The surface that the binder covered was built mostly from loops, with a few strands alongside, and mixed histidines and charged side chains with small nonpolar spots. It belonged to an extensin-like C-terminal domain-containing protein, of which the sequence here may be a single domain.

Target sequence: MNRLAVCAAVTVSAIALSAGQAATADPSPGRHGQAARHHAPAKPASESARLARSVLNAKGITYAKAHVSGTDKASLPQQNLVDVSNERLAKTSPWGHKKGARVALDTRMLNGVLRLGTQYHYKFEISEFVGGRHSRTSKHYAGRAVDVTWINGRHVGKRADHRGLMNACRKLGATLVLGPGDKDHDTHVHCQW

The starting design was a helical minibinder of 93 residues: MKSEEYKDAIEEIKELAKDMVDLSGLGGEEIEILSDWYDGGDDTVEEFIELVSNMIKVIKALKEEEPDADQEKYDELISLLEKALKELEKAAQ

Nobody measured binding, and every structure and outcome below came from computational prediction. Each variant was built on the best design so far, called the reference, and compared with it. All substitutions were in the binder.

E to M at position 66 ranked better than the starting design. The glutamate, in a binder loop, had formed a salt bridge with target R3, whereas the methionine made no lasting contact. Binder N54 also lost its hydrogen bond to the backbone of target S69. These losses did not explain the improvement, but M66 was carried forward in the new reference.

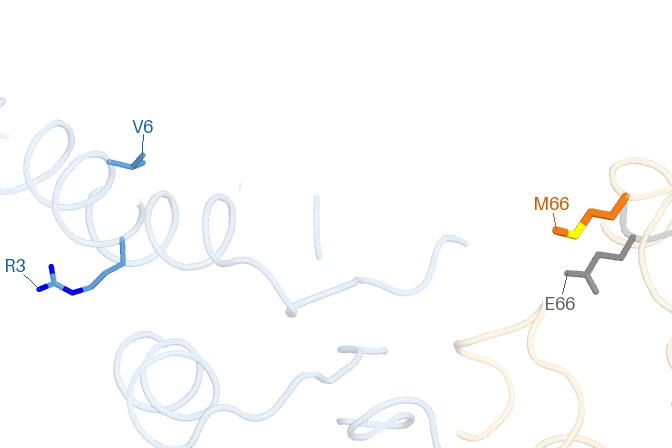
E to M at position 66 near target R3 and V6, with the old side chain gray, the new one orange and target residues blue. Here and below, any dashes link polar atoms that lie close in one sampled model; the text follows the consensus of the predictions, so the two can differ.

K to Y at position 14, in the first helix, underperformed badly in silico. The lysine had no steady partner, while the tyrosine rested against target D186 and hydrogen-bonded to it, backbone included. Binder D19 and D42 picked up contacts too. The added contacts left the decline unexplained, a reminder that a busier interface need not rank better.

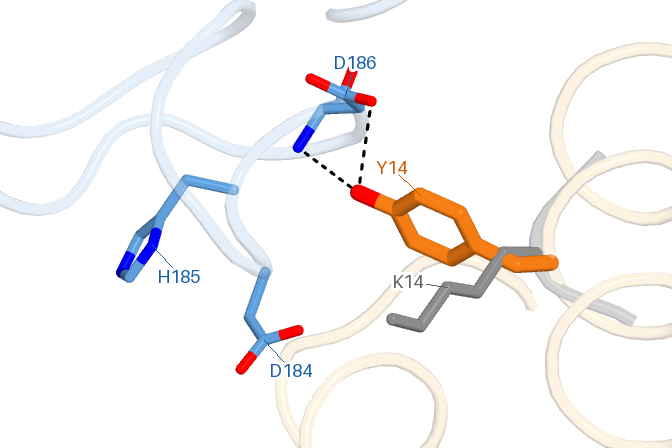
K to Y at position 14 by target D184, H185 and D186, with the old binder overlaid on the new pose.

With M to Q at position 55, the design was expected to be a much weaker binder. Both side chains reached from the third helix to pack against target V68. The contact survived, so its chemistry was probably what mattered: methionine offers valine a nonpolar surface, while glutamine brings an amide that is costly to shield from water.

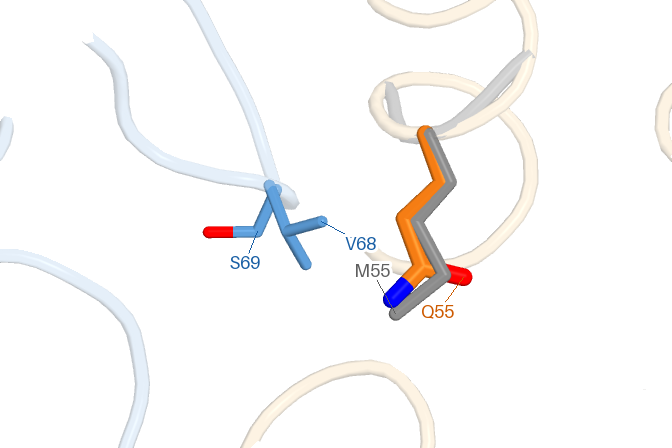
M to Q at position 55 beside target V68 and S69, with the old binder overlaid on the new pose.

K to L at position 14 ranked far worse. Although the lysine had held no regular contact, the leucine variant could not be placed reliably on the target. Tyrosine and leucine both removed a positive charge near the target's acidic D186 loop, which might account for their shared decline.

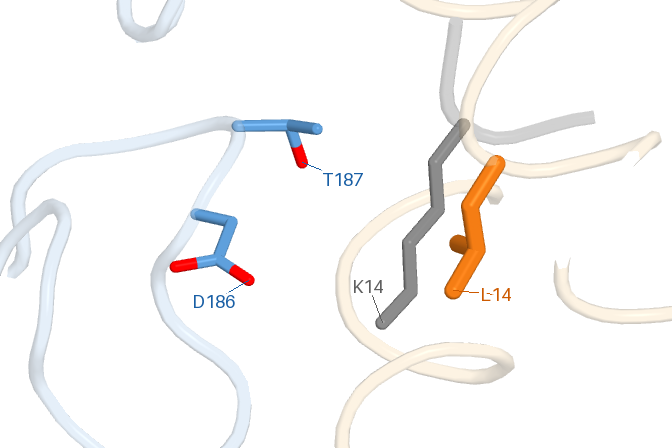
K to L at position 14 near target D186 and T187, modelled on the reference's pose.

S to M at position 24 was predicted to diminish binding sharply. The serine, in the loop between the first two helices, had just grazed target A64, K65 and E125. Methionine found no stable partner, the binder shifted, and its E30 and E32 lost hydrogen bonds to the backbones of target R133 and D186, respectively. Despite new contacts elsewhere, the longer side chain seemed a poor fit for the original arrangement.

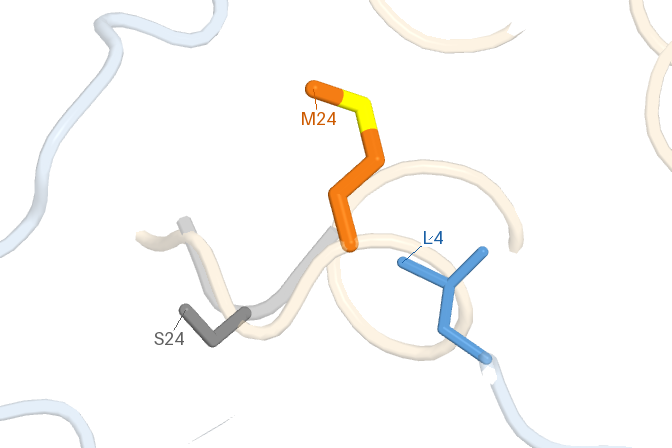
S to M at position 24 with target L4, the old binder superposed on the new pose.

The next variant combined K to A at position 18 with E to F at position 32, and it ranked far worse. Binder K18 had only brushed the target, but E32, in the second helix, had packed along target residues 184 to 187 and hydrogen-bonded to T187 and the D186 backbone. No trustworthy pose emerged afterward. Phenylalanine's side chain cannot make those bonds, a plausible cause, although the two substitutions were not separated here.

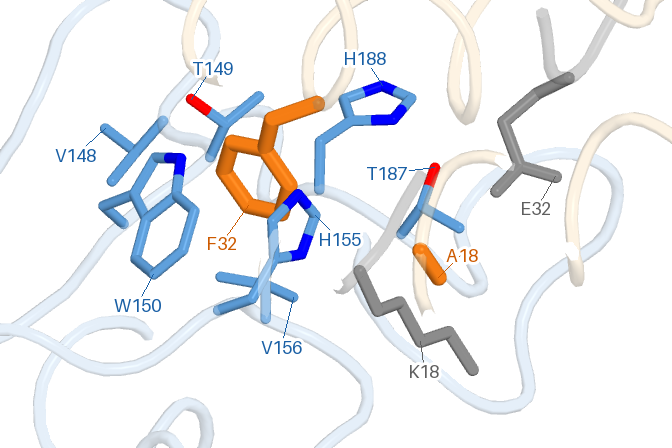
K to A at position 18 and E to F at position 32 on the reference's pose, near target residues including W150, H155, T187 and H188.

Pairing K to R at position 14 with G to A at position 40 gave a design that greatly underperformed in silico. The arginine formed a salt bridge with target D184, which lysine had not done, while the alanine lost glycine's faint touch on target K183. Keeping the positive charge at position 14 was therefore not enough for this pair. A methyl group could have strained the binder loop at position 40, but either substitution might have been responsible.

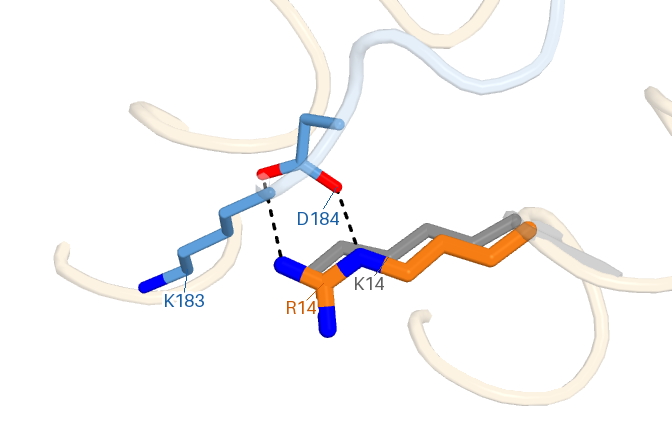
K to R at position 14 beside target K183 and D184, with the old binder overlaid on the new pose.

G to S at position 25, together with E to I at position 30, ranked worse. The loop glycine had lightly touched target A64, V68 and E125, and serine instead hydrogen-bonded to target H155. In the second helix, E30 had hydrogen-bonded to target S69 and the R133 backbone, whereas isoleucine only packed against target V68. The binder moved, and its D43 lost a salt bridge to target R136. Trading polar anchors for a nonpolar contact may have been costly, though the serine could also have contributed.

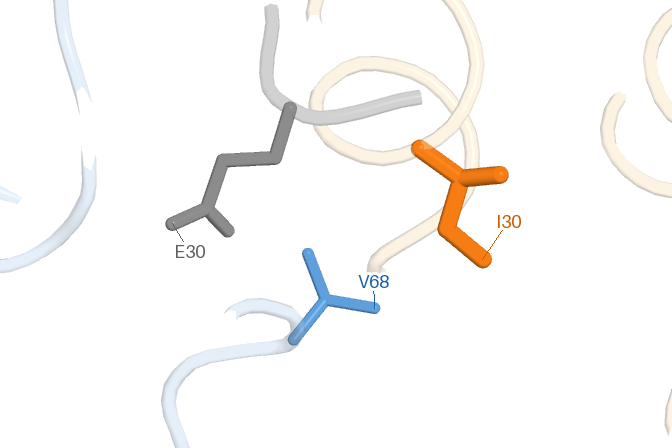
E to I at position 30 next to target V68, with the old binder superposed on the new pose.

A variant carrying D to E at position 42 and D to Y at position 43 was expected to be a far weaker binder. In the loop before the third helix, D42 had scarcely met target R136, but D43 had formed salt bridges with target R133 and R136 and a hydrogen bond to target H97. The variant had no dependable pose. Removing a carboxylate from between two arginines was the likelier cause, though it was never tested alone.

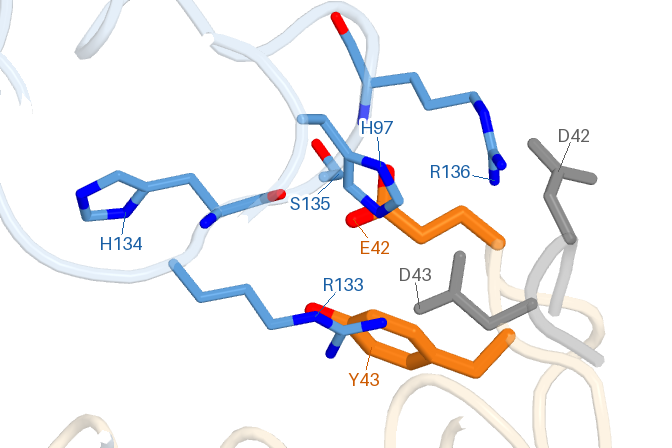
D to E at position 42 and D to Y at position 43 on the reference's pose, near target H97 and R133 to R136.

M to L at position 20 left the ranking essentially unchanged. Neither side chain at this loop position held a contact with the target, which probably made the exchange easy to tolerate. Contacts appeared elsewhere, including a salt bridge from binder D22 to target K158, without a clear benefit. The reference kept M20.

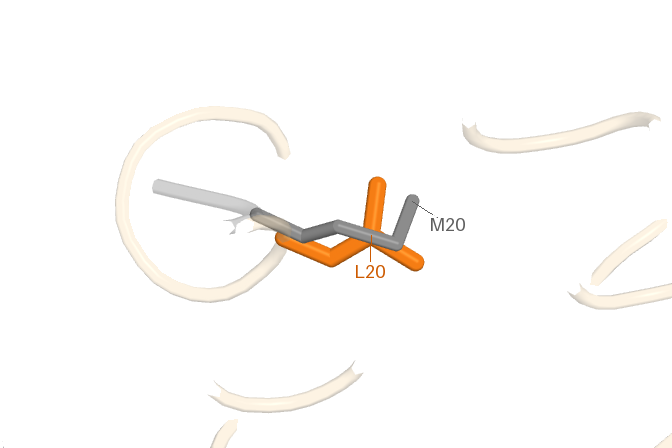
M to L at position 20, with the old binder overlaid on the new pose and no target residue close enough to draw.

D to Q at position 39 and N to R at position 54 were together predicted to diminish binding greatly. Both original residues were peripheral, with the loop's D39 skimming target K183 and the third helix's N54 skimming target V68 and S69. The variant could not be positioned with confidence. Both substitutions made the binder more positive, perhaps a drawback near the target's basic residues, but such light contacts gave no firm explanation.

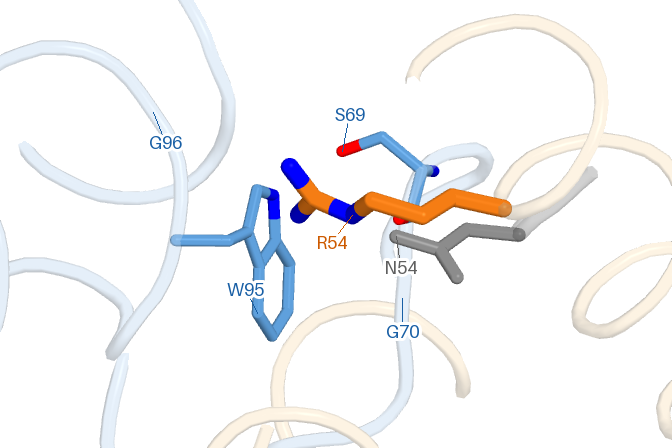
N to R at position 54 on the reference's pose, near target S69, G70, W95 and G96.

I to W at position 31 ranked far below the reference. From the second helix, isoleucine had packed against target V68. Tryptophan gave up that contact and only grazed target T187, while binder residues 21, 22 and 25 found new partners. The large ring was probably too bulky for a spot that suited a compact aliphatic side chain.

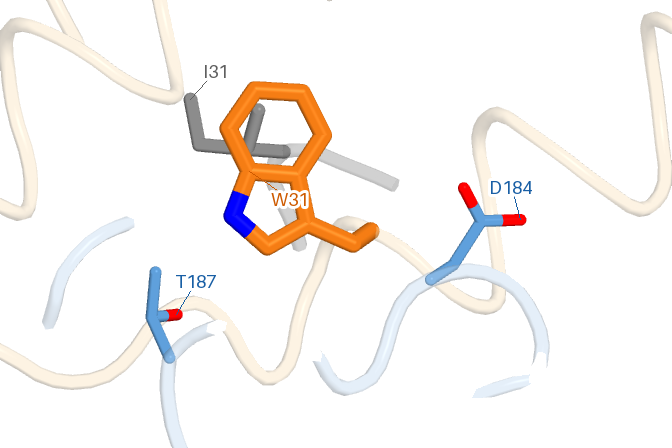
I to W at position 31 near target D184 and T187, with the old binder overlaid on the new pose.

E to D at position 32 outperformed the reference in silico. Aspartate kept the hydrogen bonds to target D186 and T187 and added packing and a hydrogen bond with target H188. It also escaped glutamate's close approach to the like charge of target D184, and binder K14 gained a salt bridge with target D186. One methylene fewer appeared to seat the carboxylate better in this loop. D32 joined M66 in the reference.

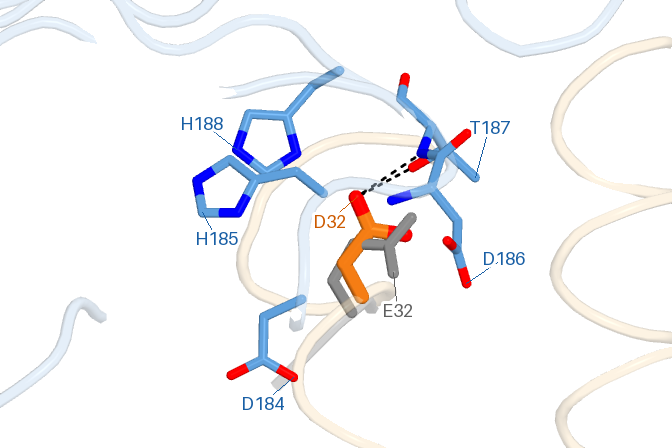
E to D at position 32 against target residues D184 to H188.

L to M at position 26 was expected to make a much weaker binder. The loop leucine had packed against target V68, and methionine kept no consistent contact. The binder changed position, with its K14 and K18 losing contacts to the target and its M66 settling against target A5 and V6. Leucine's branched shape may have braced the interface in a way that flexible methionine could not.

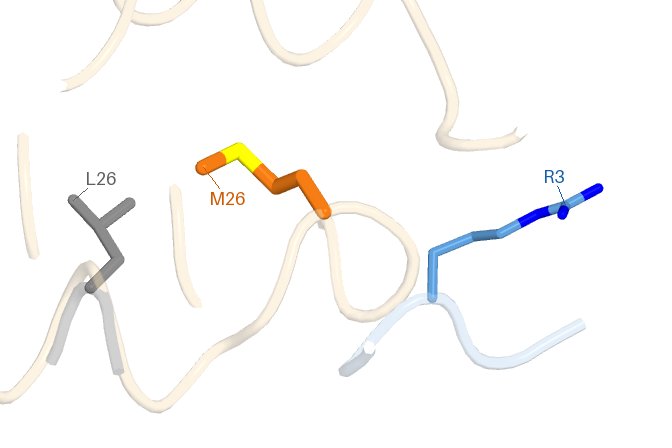
L to M at position 26 with target R3, the old binder superposed on the new pose.

Combining K to L at position 18 with L to F at position 51 ranked far worse. In this reference, K18 in the first helix lay across target H155, G157, K158 and T187 and hydrogen-bonded to the G157 backbone. Leucine retained only the packing on G157 and T187. In the third helix, phenylalanine turned a slight touch on target S69 into packing against S69 and R133, while binder E30 stopped packing against that arginine. The lost hydrogen bond, crowding by the ring, or both could have been at fault.

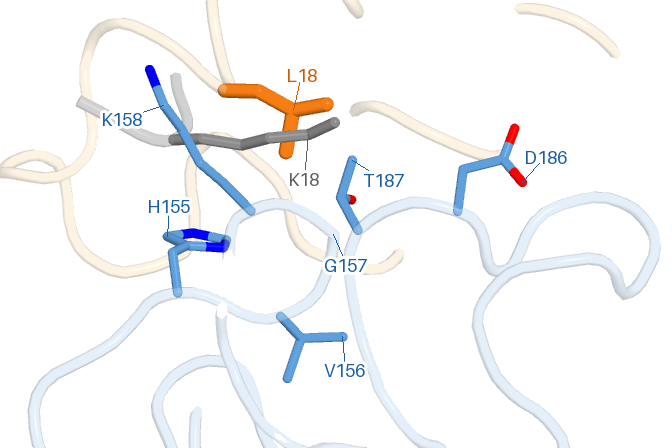
K to L at position 18 among target H155 to K158, D186 and T187.

D to F at position 32 underperformed by a wide margin in silico. Phenylalanine still packed against target D184 and T187, but all of aspartate's hydrogen bonds vanished, the pose changed, and binder K14 lost its salt bridge. Made alone this time, the phenylalanine substitution suggested that this loop rewarded hydrogen bonding over bulk, despite its own negative charges.

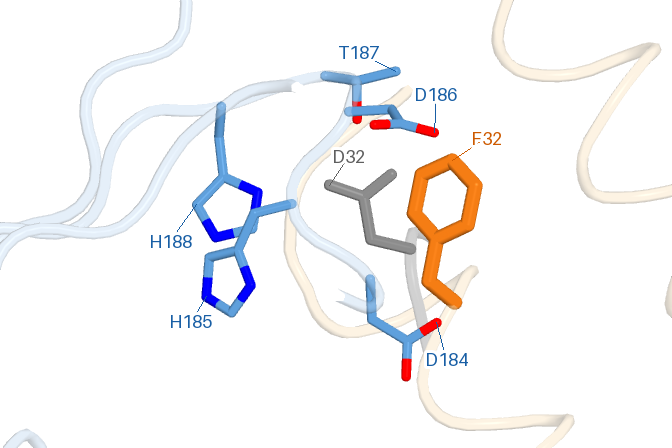
D to F at position 32 against target residues D184 to H188.

E to D at position 29, along with V to T at position 58, was predicted to boost binding. At the start of the second helix, aspartate reproduced glutamate's contacts, hydrogen-bonding to target H134 and packing against H134 and H188. In the third helix, threonine kept valine's packing against target V68 and G70 and added a hydrogen bond to the G70 backbone. Threonine is shaped like valine, so it could plausibly supply a hydroxyl without disturbing the fit. Both substitutions were carried forward.

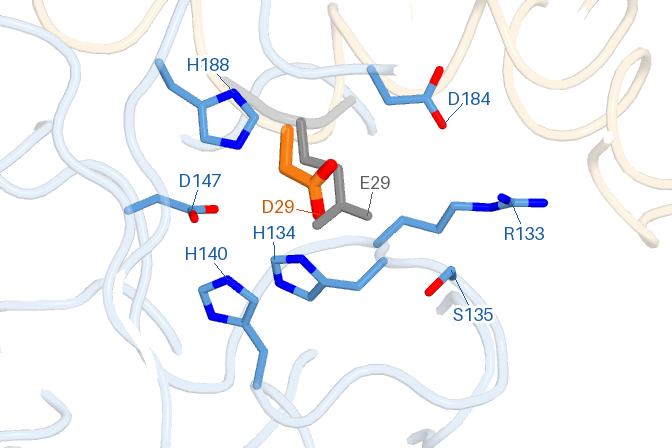
E to D at position 29 among target residues including H134, D147 and H188.

D to E at position 29 ranked about the same as the reference, which kept D29. Glutamate made the same contacts, plus a backbone hydrogen bond to target H188, and both acids sat near the like charge of target D147. Because this reversal left T58 in place, it pointed to threonine as the main source of the preceding gain.

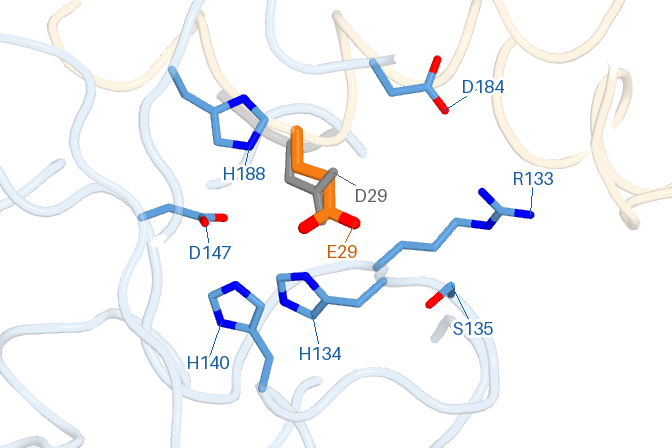
D to E at position 29 among target residues including H134, D147 and H188.

The best design overall carried D29, D32, T58 and M66. It ranked far better than the start and had a confidently predicted interface.

Final sequence: MKSEEYKDAIEEIKELAKDMVDLSGLGGDEIDILSDWYDGGDDTVEEFIELVSNMIKTIKALKEEMPDADQEKYDELISLLEKALKELEKAAQ

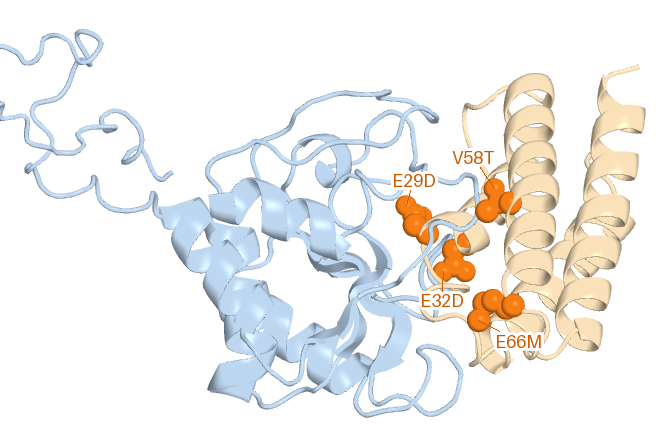
The whole final complex, with the target pale blue, the binder pale orange and side chains that differ from the start as orange spheres.

For this target, the predictions favored a close nonpolar fit around its V68, provided by binder L26, I31 and M55. Binder T58 extended that patch with a hydroxyl for the target's G70 backbone. Around it they favored precisely placed acids: aspartate at position 32 for the target loop from D184 to H188, and either aspartate or glutamate at position 29 for target H134. Paired substitutions suggested, less firmly, keeping binder E30 for target S69, D43 for target R133 and R136, and K18 for the target's G157 backbone. Lysine was preferred at position 14, near target D186, and methionine over glutamate at position 66, for no evident reason.

The predictions disfavored aromatic rings at binder positions 14, 31 and 32, methionine at positions 24 and 26, and a polar amide at position 55. At the interface, they favored small adjustments that kept existing contacts and added a well-placed hydrogen bond.